A minibinder against the heme-degrading monooxygenase HmoA

We start with an 80-residue minibinder that lays its second strand alongside a strand of HmoA, from Actinomycetes, pairing backbone to backbone. Its first helix reaches over to an acidic target helix.

Here is the target: MICCQFIFKPGTYDDDFYRLDGEIDDYARSLPGFDRVEKWLSPEGDVVNAMYYFADRKSVAQLGRFPQHREARGQVERWYDGYRIVVSDVRATYGDGRLPAPPGASQPTNQIPDQALDQAPDQAADATSEDPS

And here is the starting design: MRLFTVEIEMPRELRREFIELARETLKELDIANYVIRMLEYKDTVRVTVYLFVKNPNVTREEVRRRLREVLEEVIRRHRR

Computed backbone of the complex, before any changes:
Amino acid sequence: MICCQFIFKPGTYDDDFYRLDGEIDDYARSLPGFDRVEKWLSPEGDVVNAMYYFADRKSVAQLGRFPQHREARGQVERWYDGYRIVVSDVRATYGDGRLPAPPGASQPTNQIPDQALDQAPDQAADATSEDPS
Amino acid sequence: MRLFTVEIEMPRELRREFIELARETLKELDIANYVIRMLEYKDTVRVTVYLFVKNPNVTREEVRRRLREVLEEVIRRHRR
């Protein structure tokens, strides 16, 4: 299970944003490895953490190469006042059940070897906007 | 200080306007300490608001009622 966190500050959205966002969302949901989306929003709406879950690294790479996603990536300064992407291998989830996870998130920690889970980091970099540091 | 949880399901297309009006409603209630969780399924969204409320006059039942009124207003704007 791969978790992609798109953490961003919404700026000004236009018609190109809404078209591309819709097409990218439809494509992401069509991928065989797509699992779910969970978003956490600040009270003032100035920061969003969009957590995308995929079964495998192949699906993440396919989404990264989608032409509309590449088109949107070239225009991020128009729409966002900053963003960061974090890509993680999900080894385990734990909780007390009072923050219910989306379906499929309650996996035990006893699972396949870490090498099968740790291959994603280099592929996730295909979404590189450089850190502006 | 108490943690309140309010959960509302809606058609996915209503989520953006609902969130905007919900923030305004929570501001009117003088509730500034909250987090919104949004679970997006194919056709529906489950919106969960975690509120950290200090004011003893604000109850979870009132917050739920006000947020359901927001949803009804959003529905009216998209339908008739």

All structures and outcomes here are computed predictions, with no assay behind them.

Binder residues I36, M38 and E40 pair with the target's L41, K39 and V37. Between them, V35, R37 and L39 face the surface around target E38 and W40. From the binder's helix, R12 and R16 form salt bridges with target D25 and D21. Residues belong to the binder unless I assign them to the target, and each design comes from the best so far, the parent.

We begin with R16→V, Y34→A, I36→M and R37→L, which together rank worse. The swaps remove the charges that paired with target D21 and E38, along with the ring resting on target P43. The binder cannot be placed reliably, and we cannot tell which swap matters most.

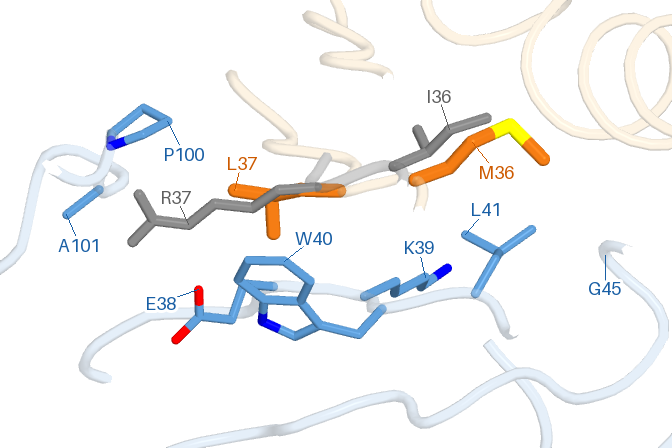
R37→L and I36→M near target E38, W40 and L41, with old side chains gray, new ones orange and target residues blue. The close-ups each come from a single predicted structure, whose polar contacts are dashed; only those that persist from model to model count as bonds in the text.

Next, A32→L, R37→W and L39→F give a design predicted to bind more weakly. Aromatic rings replace the arginine bridging to target E38 and the leucine against target E38 and P102. They may be too bulky, but without a dependable model that is a guess.

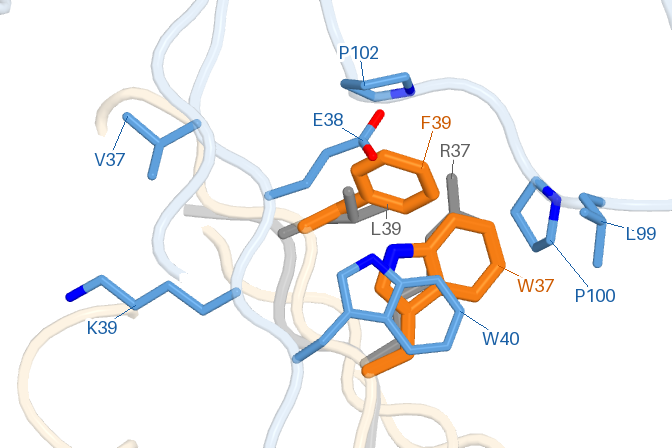
R37→W and L39→F near target E38, W40 and P102.

L39→R on its own ranks worse. Arginine might seem a natural partner for target E38, yet no clear binding arrangement emerges. Leucine's nonpolar contact with that side chain and target P102 is probably worth more than an added charge.

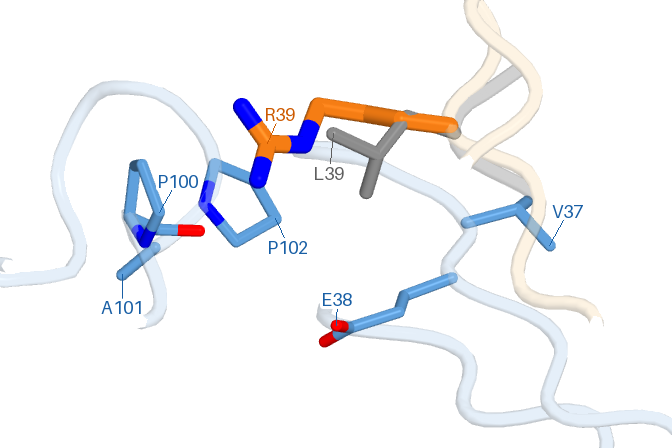
L39→R, laid onto the parent's pose, near target E38 and P102.

The combination I8→L, R37→P, R46→T and V58→I is predicted to destabilize the complex. Of the old residues, only R37 steadily touches the target. Proline cannot keep its salt bridge and fits poorly in a strand, making it the likeliest cause, though the new placement is uncertain.

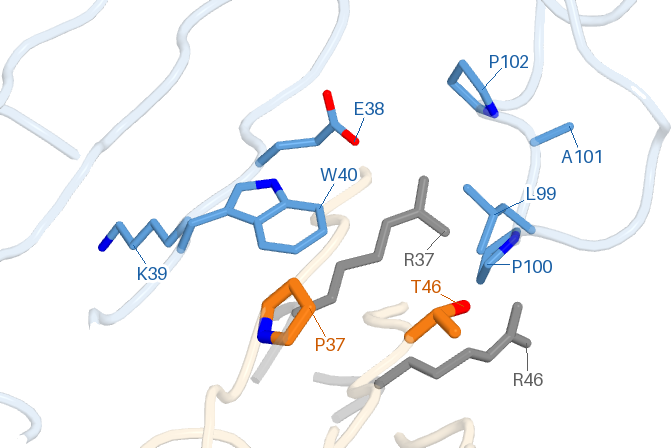
R37→P and R46→T with target E38, W40 and P100.

With E7→T, R23→F and R68→E, the design ranks better and becomes the parent. R23 hydrogen-bonded to the backbone of target S42 and P43; phenylalanine instead lies against E44 and G45 of the same loop. Y34 moves its hydrogen bond from the backbone of target P43 to that of E44. A flat ring may suit the exposed backbone around glycine, although the other swaps could contribute without touching the target.

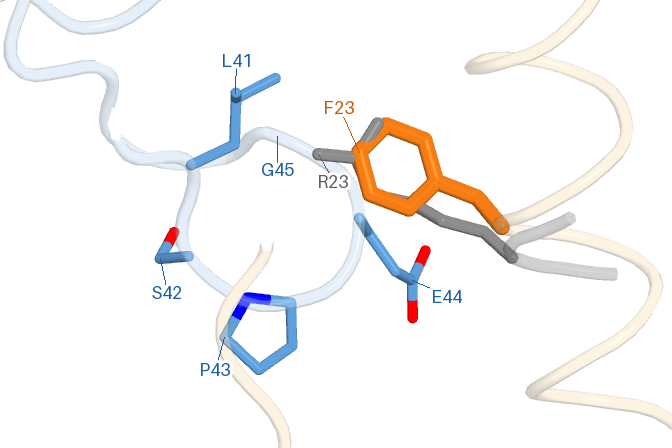
R23→F beside the target loop from S42 to G45.

R37→H alone is predicted to bind more tightly, and we keep it. Arginine's salt bridge to target E38 becomes a hydrogen bond, and contact with target W40 stays. Where arginine bonded to the backbone of target P100, histidine nestles against that residue, suggesting that a compact polar ring fits here. Elsewhere, R12 gains a salt bridge to target D26, while R15 nears the like-charged target R29.

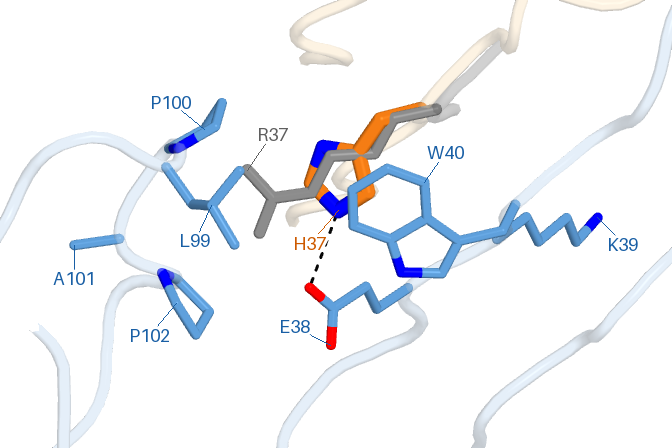
R37→H among target E38, W40 and P100.

Now take R15→H, F23→V, E40→D and T48→Y, which rank far worse. In the parent, R15 pairs with target D25, F23 covers the target loop, E40 bridges to target R29 and K39, and T48 grazes target P100. Shorter side chains may fall short while tyrosine crowds its neighbors, but no trustworthy structure shows this.

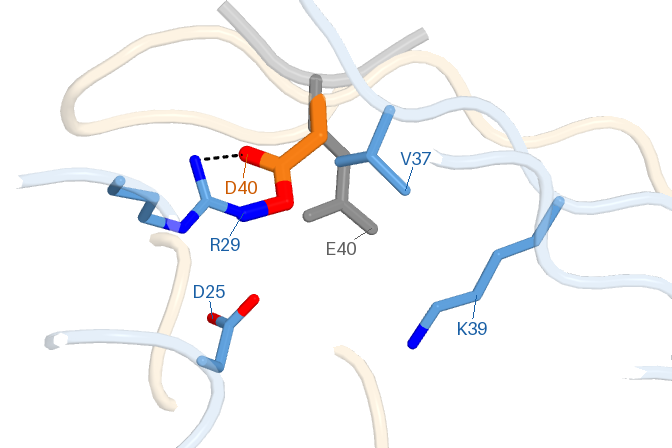
E40→D near target D25, R29 and K39.

Under M38→E, predicted binding is weaker. Glutamate keeps the backbone bond to target K39 and the contact with target L41, and now leans on that lysine, which E40 stops doing. A charge may be less welcome beside leucine than methionine's greasy chain.

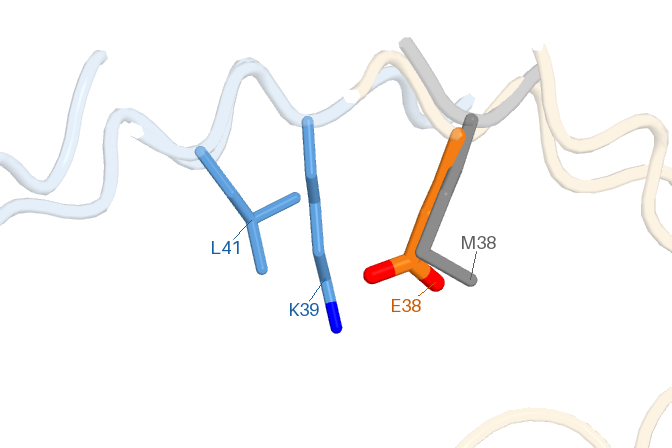
M38→E beside target K39 and L41.

V35→F with H37→Q ranks far worse. Position 35 still touches target W40, and glutamine reproduces histidine's contacts, so these do not explain the drop. The binder does shift, perhaps to accommodate the phenylalanine.

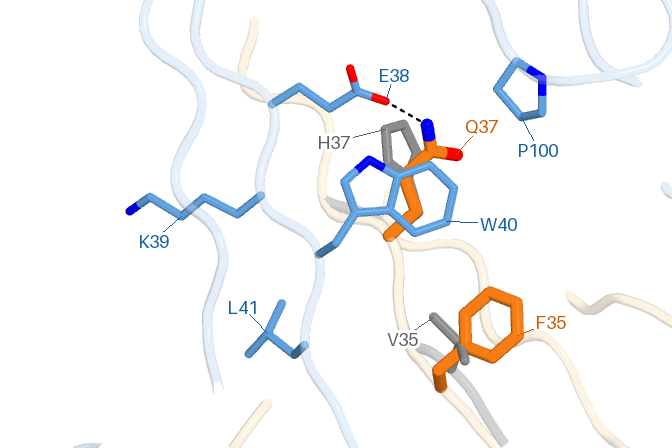
H37→Q and V35→F near target E38 and W40, with the parent laid onto the new pose.

L3→S and E9→N are predicted to stabilize the complex, and both carry forward. Neither old residue had a lasting target contact, and serine only brushes target A120. The binder repositions, but the contacts offer no clear reason for the gain.

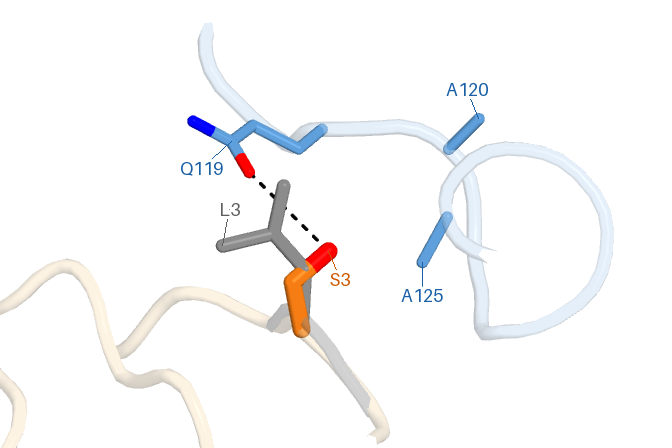
L3→S near target A120, with the parent laid onto the new pose.

R16→K plus F52→W leaves the ranking essentially unchanged, so the parent stays. Lysine preserves the salt bridge to target D21, suggesting that either positive side chain serves. Position 52 remains out of steady contact.

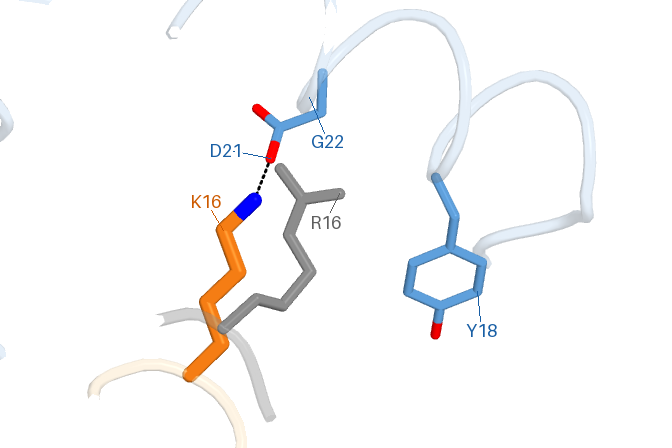
R16→K near target Y18 and D21.

A design with S3→Y and Y34→N is predicted to bind much more weakly. Y34 rested on target P43 and bonded to the backbone of target E44, whereas asparagine merely skims the loop. Position 3 loses its faint contact, the binder shifts, and H37 no longer presses against target E38. Lost coverage of the proline is a plausible cause.

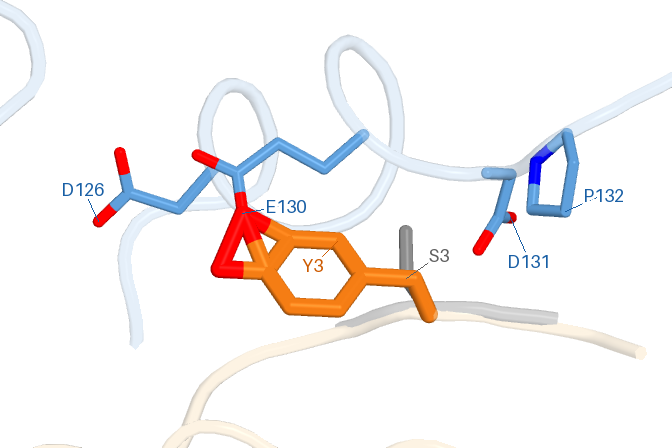
S3→Y with target D126 and E130, the parent laid onto the new pose.

Y34→H, I36→T, H37→E and K42→L together rank far worse. They alter the residues touching target P43 and L41, and put an acid where histidine bonded to the acidic target E38. Repulsion there is a reasonable suspicion, though the prediction settles on no convincing complex.

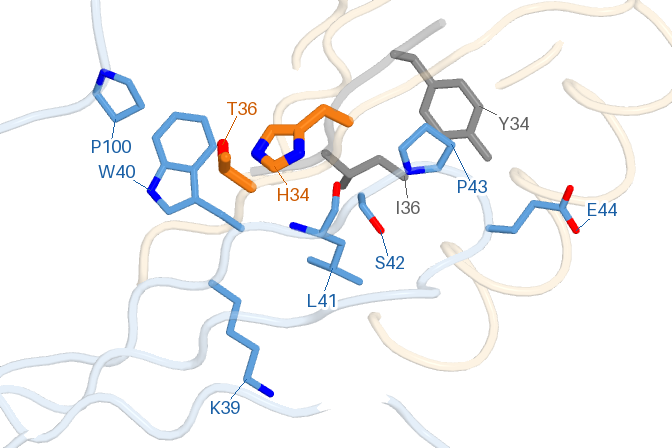
Y34→H and I36→T, laid onto the parent's pose, near target L41 and P43.

With Y34→K, Y41→F, K42→R and R60→E, predicted binding tightens, giving a new parent. Lysine still lies along target P43 and bonds to its backbone, so a long chain can apparently replace the ring. Y41 touched target Q107 and bonded through its backbone to target R29; F41 settles against target R36, P102 and P103, whose prolines plausibly suit a nonpolar ring. As the binder shifts, the previously unengaged position 42 hydrogen-bonds with target R29, and E40 loses its salt bridge to that arginine. Position 60 gives up a glancing contact with target D118. The credit belongs to the group.

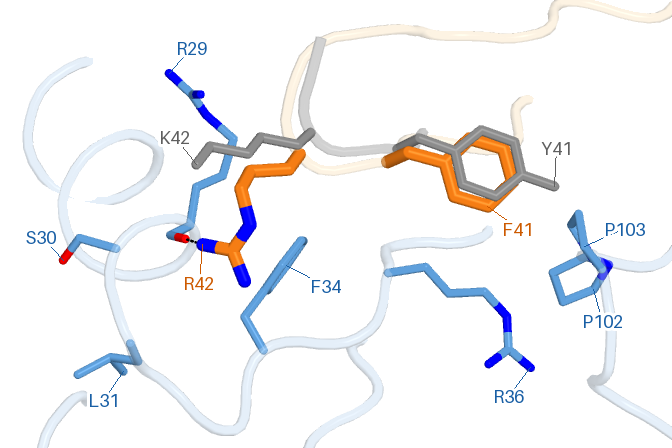
Y41→F and K42→R near target R29, R36, P102 and P103.

K34→I, I36→P and E40→Q are predicted to destabilize the complex severely. Proline lacks the amide hydrogen for strand pairing opposite target L41, glutamine cannot form E40's salt bridge to target K39, and isoleucine has no polar tip to offer target P43. Any of these could explain why the binder finds no reliable position.

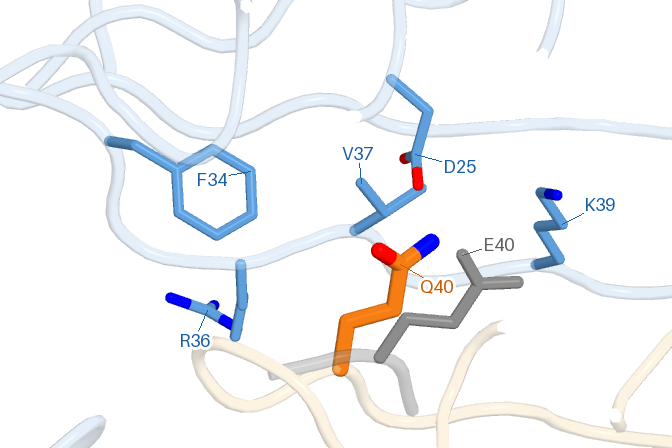
E40→Q, laid onto the parent's pose, near target V37 and K39.

M38→R by itself ranks far worse. Methionine lay against target K39 and L41; with arginine, the arrangement becomes uncertain. A positive charge probably suits neither neighbor, and since glutamate also lost ground, this position seems to prefer an uncharged chain.

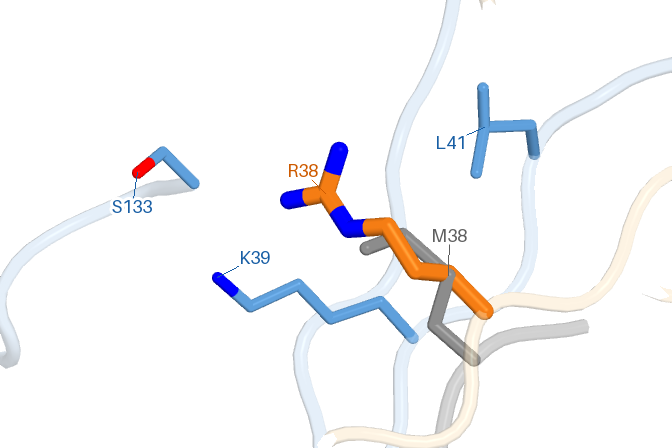
M38→R near target K39 and L41.

The best design overall is therefore the one that introduces Y34→K, Y41→F, K42→R and R60→E, having inherited L3→S, E7→T, E9→N, R23→F, R37→H and R68→E. It ranks far better than the start, and its interface is confidently predicted.

Its sequence is: MRSFTVTINMPRELRREFIELAFETLKELDIANKVIHMLEFRDTVRVTVYLFVKNPNVTEEEVRRRLEEVLEEVIRRHRR

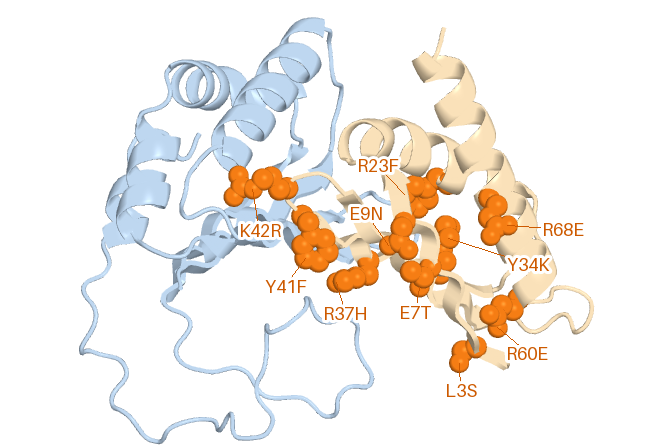
The final complex, with the target pale blue, the binder pale orange and side chains changed from the start as orange spheres.

So what does HmoA want? The predictions favor an unbroken strand pairing through positions 36, 38 and 40, with nonpolar side chains at 35, 36, 38 and 39. They favor histidine at 37 among target E38, W40 and P100, and the best design keeps glutamate at 40 beside target K39. Single swaps support the choices at 37, 38 and 39; the rest is inferred from contacts and grouped swaps.

Around that strand, the favored designs offer phenylalanine at 23 and 41, tyrosine or lysine at 34 over target P43, and positive charges at 12, 15 and 16 facing target D21 and D25. The predictions argue against proline in the pairing strand, either charge at 38, arginine at 39 and, less certainly, shortened side chains at 23, 34 and 40.